# A minibinder against a cotton ERF020-like protein

The target was ethylene-responsive transcription factor ERF020-like, from Gossypium.

Target sequence: MSGFAAEERSSGETKYKGVRRRRWGKWVSEIRVPGSQERLWLGSYSTPEAAAIAHDLAFYCLRRPSSMTALNFPSMLPPYVSPNMSPKSIQRAASDAGMAVDAAHMIR

Starting minibinder sequence: PPLPPEEFGDTYMALQRDPKARKSFLKRYGGNAEKALEALFAAAKAAGQSYVVNMIKKDPEFLEALRQ

Predicted starting complex, target first:
């Protein structure tokens, strides 16, 4: 499922990989499972940056990219992530990371 | 009562983290964990999250937590 009204740069999707706009300023993060047409839900957030961080974490764990340029925010990947995490653990860690970004935006 | 598909993701994420959410969700189905799971799975499938349905079926920790 690609974006809706938002266009990803010149490709017609949202600004960040794996992020789509939801109603009333909410942002959804989800990722296609490698080798499948299925998607893994990574959460719903108040900022597109939070959704992007959640996606980056899951992408790192599931796709194991050789280049950090594949991530939306390479420098913000939490140090505790491991490419050997189970899908459940990936989903939980991604959600934790995204919620932390949203919380930081609310506190400043 | 049916769980709207657009509520699946947030509901499932809350059920994973929050015993209060699990209790409230179960109350909605009269304390019947199997009916609660049926509703959750139906919403997930309708939301295009069939991968997550299969993941839940293979997650004894989650299933046990919901059946309390």
């Amino acid at each position: 499922m690609s974006g809706f009204a938002a266009e990803e740069r010149s490709s017609g999707e949202t600004k960040y990989k794996g992020v789509r706009r939801r109603r009333w300023g909410k942002w959804v993060s989800e990722i296609r499972v490698p080798g499948s047409q299925e998607r893994l839900w990574l959460g719903s957030y108040s900022t597109p940056e939070a959704a992007a961080i959640a996606h980056d974490l899951a992408f790192y764990c599931l796709r194991r990219p050789s280049s950090m340029t594949a991530l939306n925010f390479p420098s913000m990947l939490p140090p505790y992530v491991s490419p050997n995490m189970s899908p459940k653990s990936i989903q939980r860690a991604a959600s934790d990371a995204g919620m932390a970004v949203d919380a930081a935006h609310m506190i400043r | 009562p049916p769980l709207p598909p657009e509520e699946f993701g947030d509901t499932y994420m809350a059920l994973q983290r929050d015993p209060k959410a699990r209790k409230s969700f179960l109350k909605r189905y009269g304390g019947n964990a199997e009916k609660a799971l049926e509703a959750l799975f139906a919403a997930a499938k309708a939301a295009g999250q069939s991968y997550v349905v299969n993941m839940i079926k293979k997650d004894p920790e989650f299933l046990e937590a919901l059946r309390q």

All structures and binding outcomes here were computed predictions, with no measurements behind them.

## Helix 3, helix 4 and the loop between them

The first mutant carried A47S, in helix 3 of the binder, where Ala47 had no lasting contact with the target. The resulting complex was predicted to be about as tight as that of the starting design, which remained the parent (the best design so far, on which each mutant was built). Ser47 made a backbone hydrogen bond with target Arg39, but this apparently added little.

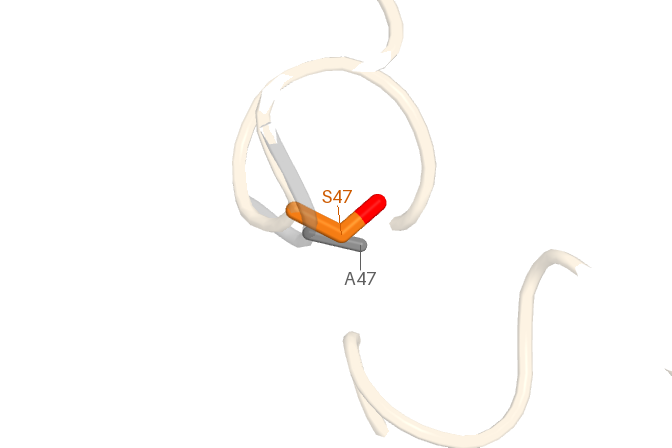
Close-up of A47S, with the old side chain in gray and the new in orange; no target residue (blue in close-ups) lay near enough to be drawn. Here and below, any dashes link polar atoms that lie close in one sampled model; the text goes by what most predictions agree on, which may be fewer bonds.

The mutation V52L lengthened a hydrophobic side chain in helix 4, where Val52 rested against target Leu40. With V52L, the binder was expected to rank alongside the parent. Leu52 lay against target Trp41 instead, while binder Met13 exchanged its packing on target Gln91 for Met99. Contacts seemed to have been traded with no net gain, and valine stayed.

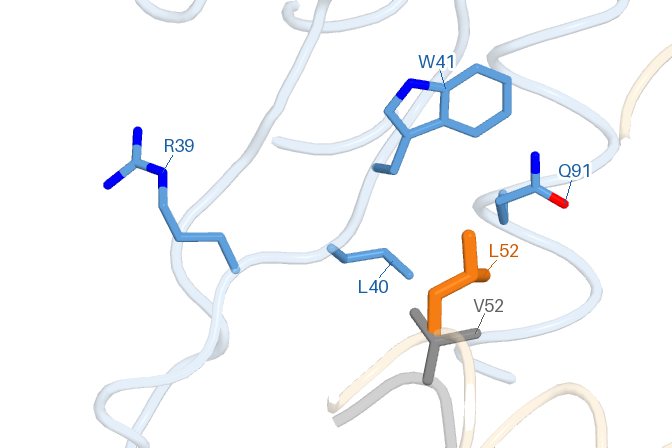
V52L with target Arg39, Leu40, Trp41 and Gln91.

In the loop between the two helices, Q49E replaced a neutral amide with a carboxylate of nearly the same size. Gln49 had hydrogen-bonded to target Glu30 and to the backbone of target Trp41, and had also packed against that tryptophan. Against the target, the Q49E mutant was predicted to perform far better than the parent. The binder shifted its pose, and Glu49 formed salt bridges with target Arg20 and Arg22 while packing against Val28. Pairing an acid with these strand arginines probably outweighed the cost of lying near the like charge of target Glu30.

The shift also brought binder Glu6 against target Trp24, binder Phe8 against target Trp41, and binder Asp10 into a salt bridge with target Lys26. Binder Met13 left target Gln91, and binder Tyr51 lost its contacts with target Val33 and Glu38. The gain may therefore have reflected the whole rearrangement as well as the new charge pairing. The Q49E mutant became the parent.

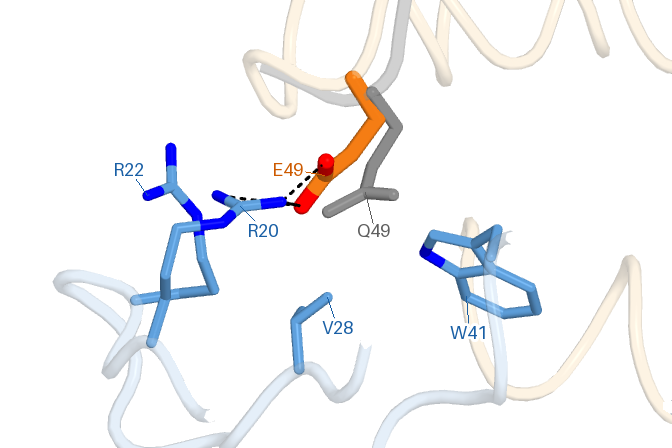
Q49E with target Arg20, Arg22, Val28 and Trp41, the old binder superimposed on the new pose.

## Helices 4 and 5 and the region around target Lys88

The mutation E61Q removed the charge from Glu61 in binder helix 5, which had formed a salt bridge with target Lys88. The mutant showed essentially unchanged binding in the prediction and was not kept. Gln61 only grazed the lysine. The salt bridge was probably worth little, as is common where water competes for both charged groups.

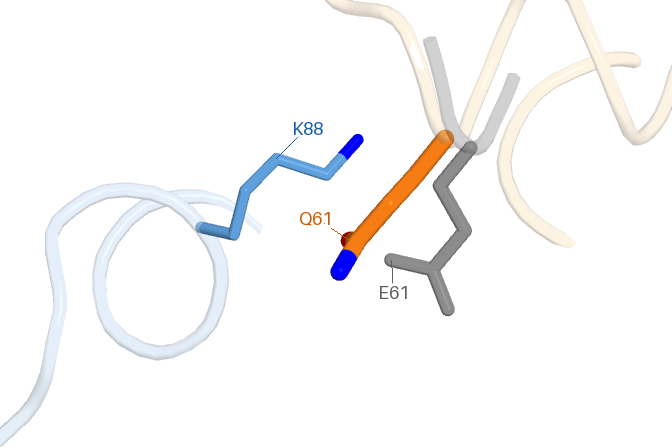
E61Q beside target Lys88.

In helix 4, Y51D put a short acid in place of an aromatic residue. In the parent's pose, Tyr51 hydrogen-bonded to target Glu30 and lay against target Arg39 and Trp41. Compared with the parent, Y51D was computed to bind more weakly. Asp51 held no persistent contact with the target. It presumably lacked the reach and broad surface of the tyrosine ring, and its charge would have been a poor match for target Glu30. Tyrosine was retained.

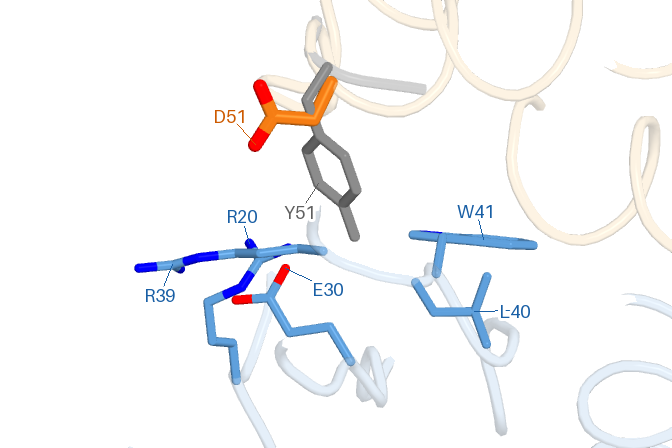
Y51D with target Arg20, Glu30, Arg39, Leu40 and Trp41.

The mutation D59E added a methylene group to Asp59, a binder loop residue that also formed a salt bridge with target Lys88. The modelled complex bearing D59E was about as tight as the parent's. Glu59 no longer paired with the lysine and merely brushed target Gln91. Conserving the charge had not conserved the contact, but that contact appeared dispensable. The parent stayed as it was.

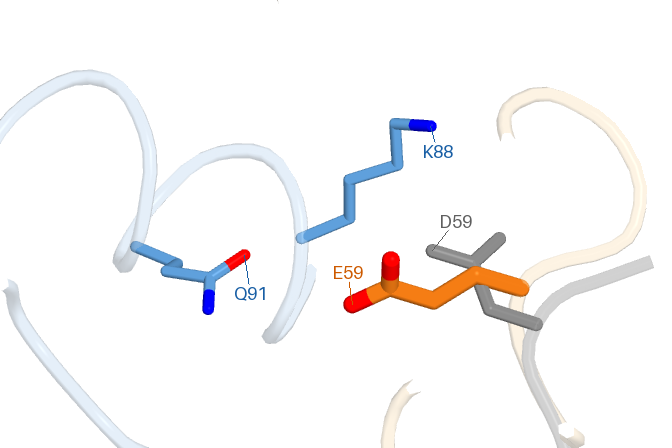
D59E with target Lys88 and Gln91.

The opposite exchange, E61D, shortened binder Glu61, the helix 5 partner of target Lys88. With E61D, the binder ranked level with the parent in predicted binding. Asp61 preserved the salt bridge, perhaps because the flexible lysine could adjust to a shorter partner. The mutation was not carried forward.

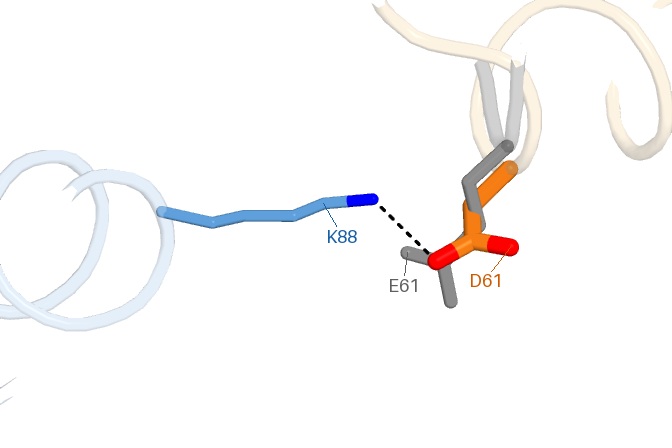
E61D beside target Lys88.

## The surface around target Arg22 and Trp24

The mutation A47S was next made in the parent carrying Q49E. Here binder Ala47 made a backbone hydrogen bond with target Arg22 and packed against target Trp24. The mutant was predicted to perform on par with the parent. Ser47 kept both interactions, which suggested that a small side chain fitted the site and that the hydroxyl offered nothing further. Alanine remained.

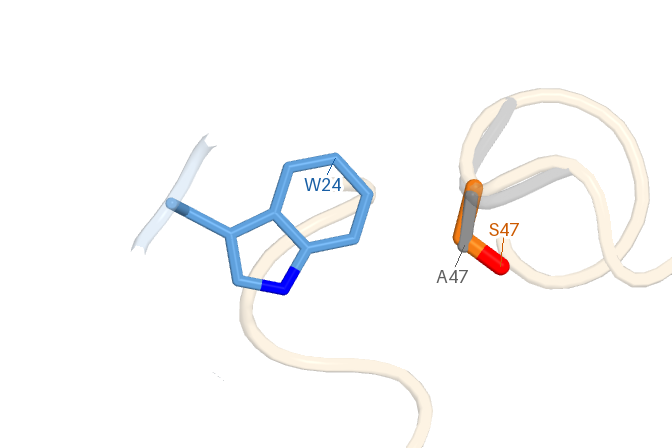
A47S beside target Trp24.

In binder helix 1, E6F replaced Glu6, which also lay against target Trp24, with an aromatic residue. The mutant showed reduced binding in the prediction and was set aside. Although aromatic rings often pack well together, Phe6 found no stable contact with the target. Binder Ala47 also lost its packing against Trp24, and binder Glu49 lost its salt bridge with target Arg20. The cost may thus have come from unsettling the surrounding interface as well as from the local loss.

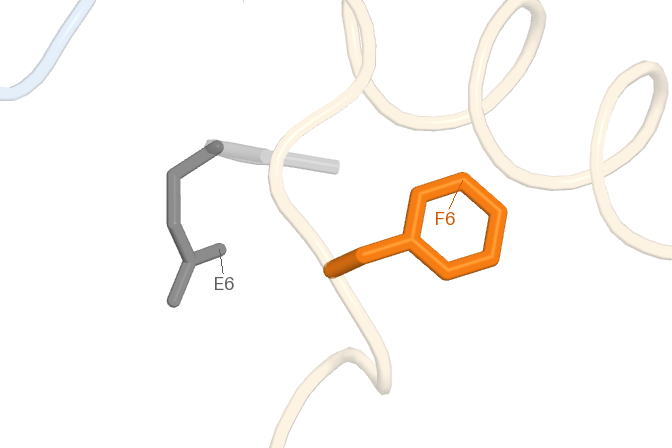
E6F, with the old binder superimposed on the new pose and no target residue near enough to be drawn.

The mutation A47F placed the same ring at binder position 47, where alanine touched target Trp24 and made the backbone hydrogen bond with Arg22. Relative to the parent, its predicted binding was weaker. Phe47 packed against target Arg22, Trp24, Lys26, Val28 and Ser44, but the hydrogen bond was gone. Since alanine and serine both allowed that bond, the bulky ring may have prevented the close approach it required. Touching more of the target was no guarantee of a better design, and alanine was kept.

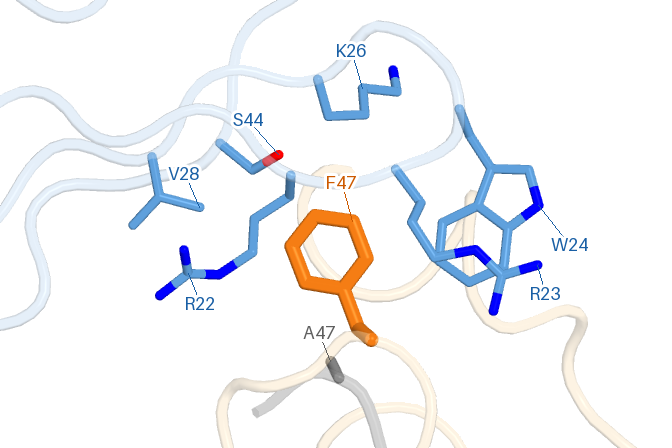
A47F with target Arg22, Arg23, Trp24, Lys26, Val28 and Ser44.

The mutation E49I introduced a branched hydrocarbon in place of binder Glu49, which bridged target Arg20 and Arg22, touched Val28 and lay near Glu30. The complex bearing E49I was predicted to be far looser than the parent's. The mutant could not be placed on the target with confidence, so no new contacts could be assigned. Loss of the arginine pairing was the likely cause, and removing the repulsion from target Glu30 evidently did not compensate. Glutamate stayed.

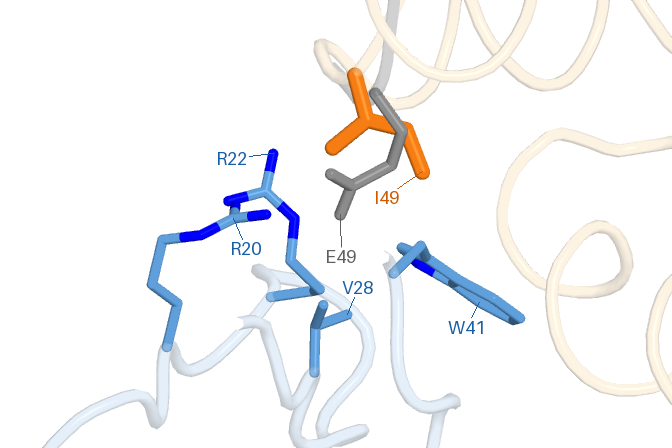
E49I superimposed on the parent's pose, with target Arg20, Arg22, Val28 and Trp41.

## Polar side chains of helices 4 and 5

The mutation E61A cut binder Glu61 back to a methyl group, removing the carboxylate that paired with target Lys88. With E61A, the binder was expected to rank alongside the parent. Ala61 made no sustained contact with the target, which implied that neither the charge nor the length of the glutamate contributed much. The parent was unchanged.

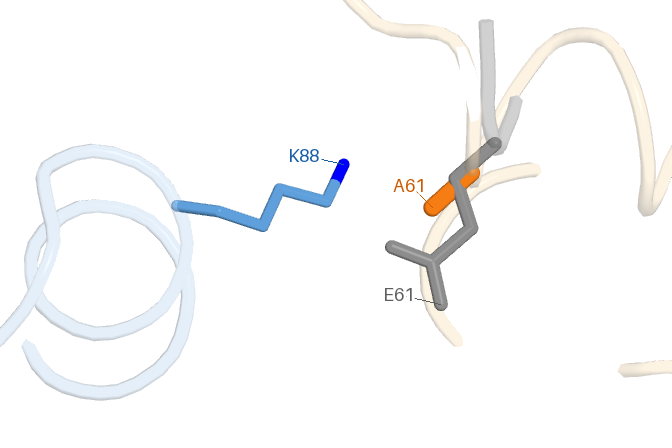
E61A with target Lys88.

At the same position, E61N exchanged the salt-bridging glutamate for a short, neutral amide. Against the target, this mutant was computed to perform about as well as the parent, and it was not adopted. Asn61 had no regular partner on the target. Glutamine, aspartate, alanine and asparagine had now all been tolerated, consistent with a position that mattered little to predicted affinity.

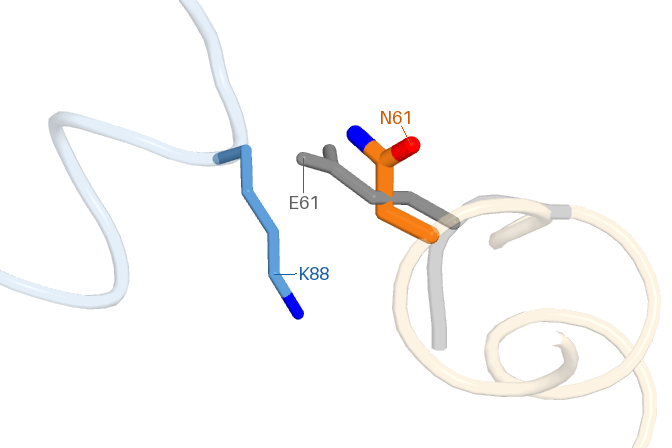
E61N with target Lys88.

The mutation N54E added a negative charge to binder helix 4 at Asn54, which had no settled contact with the target. The mutant showed about the same predicted binding as the parent. Glu54 did not engage the target either, so the charge probably had no partner within useful reach. Asparagine was left in place.

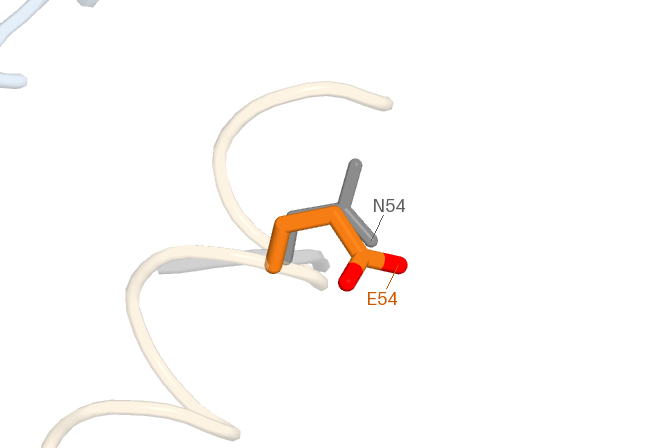
N54E, with no target residue near enough to be drawn.

## The strand surface around target Trp41

The mutation V52A trimmed binder Val52, which in the parent's pose packed against target Trp41. Compared with the parent, V52A was predicted to bind more strongly. Ala52 still touched the tryptophan, binder Glu49 now packed against it too, and binder Tyr51 gained packing against target Glu30 and Leu40. The smaller side chain probably let its neighbours settle closer to the target's strands. The larger leucine had been neutral here, but it was tested before the pose shifted, so any preference for a small residue may have been specific to the later pose. The mutant carrying Q49E and V52A became the parent.

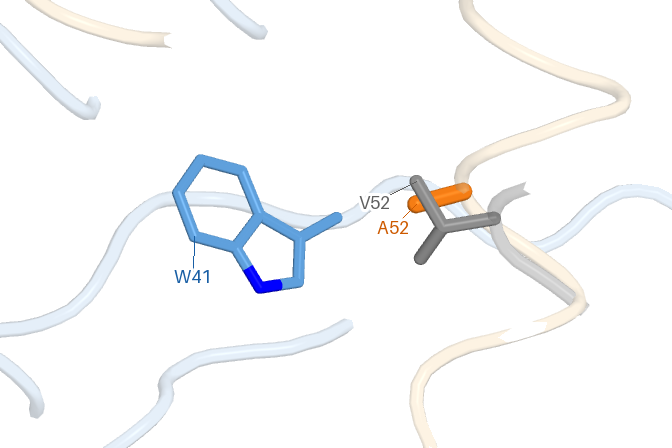
V52A beside target Trp41.

In this background, E49V substituted a small hydrophobic residue for binder Glu49, which paired with target Arg20 and Arg22, packed against Val28 and Trp41, and remained near Glu30. The modelled complex bearing E49V was far looser than the parent's, and the mutation was discarded. As with isoleucine, no reliable pose emerged. Together with the much poorer showing of glutamine, this pointed to the negative charge as the likely requirement, despite the nonpolar target residues nearby.

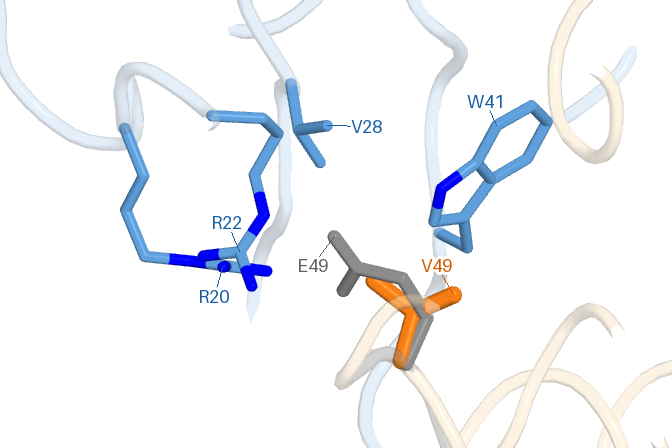
E49V superimposed on the parent's pose, with target Arg20, Arg22, Val28 and Trp41.

## The interface as a whole

The best design overall carried Q49E and V52A. It was predicted to bind far better than the starting design, and its interface was modelled with confidence.

Final minibinder sequence: PPLPPEEFGDTYMALQRDPKARKSFLKRYGGNAEKALEALFAAAKAAGESYAVNMIKKDPEFLEALRQ

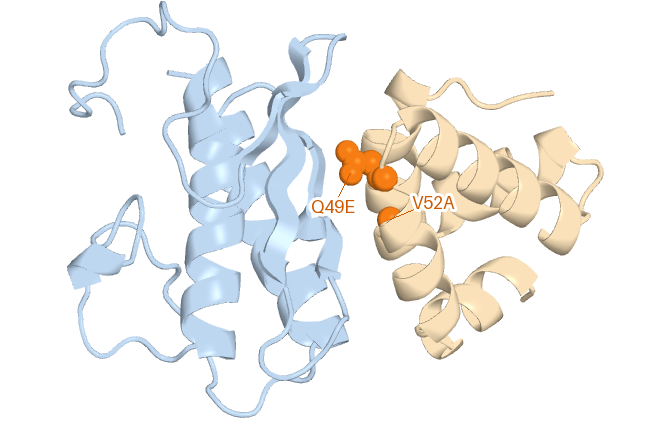
The final complex, with the target in pale blue, the binder in pale orange and the side chains changed by Q49E and V52A as orange spheres.

Several binder residues in this interface were never mutated, so their individual worth remained unknown. Phe8, Tyr12, Met13 and Met55 gathered around target Trp41. Binder Gln16 hydrogen-bonded to target Gln91, and binder Asp10, Arg17 and Lys58 formed salt bridges with target Lys26, Asp96 and Glu38, respectively.

Above all, the predictions favored glutamate at binder position 49, facing target Arg20 and Arg22. Around it they favored tyrosine at 51 to reach target Glu30 and cover the adjoining strand, alanine at 52 against target Trp41, and a small residue at 47 together with the original glutamate at 6 beside target Trp24. Binder positions 54, 59 and 61 tolerated the substitutions tried but gained nothing from them. The choices to avoid were a neutral or hydrophobic residue at 49, a short acid at 51, and a bulky aromatic ring at 6 or 47.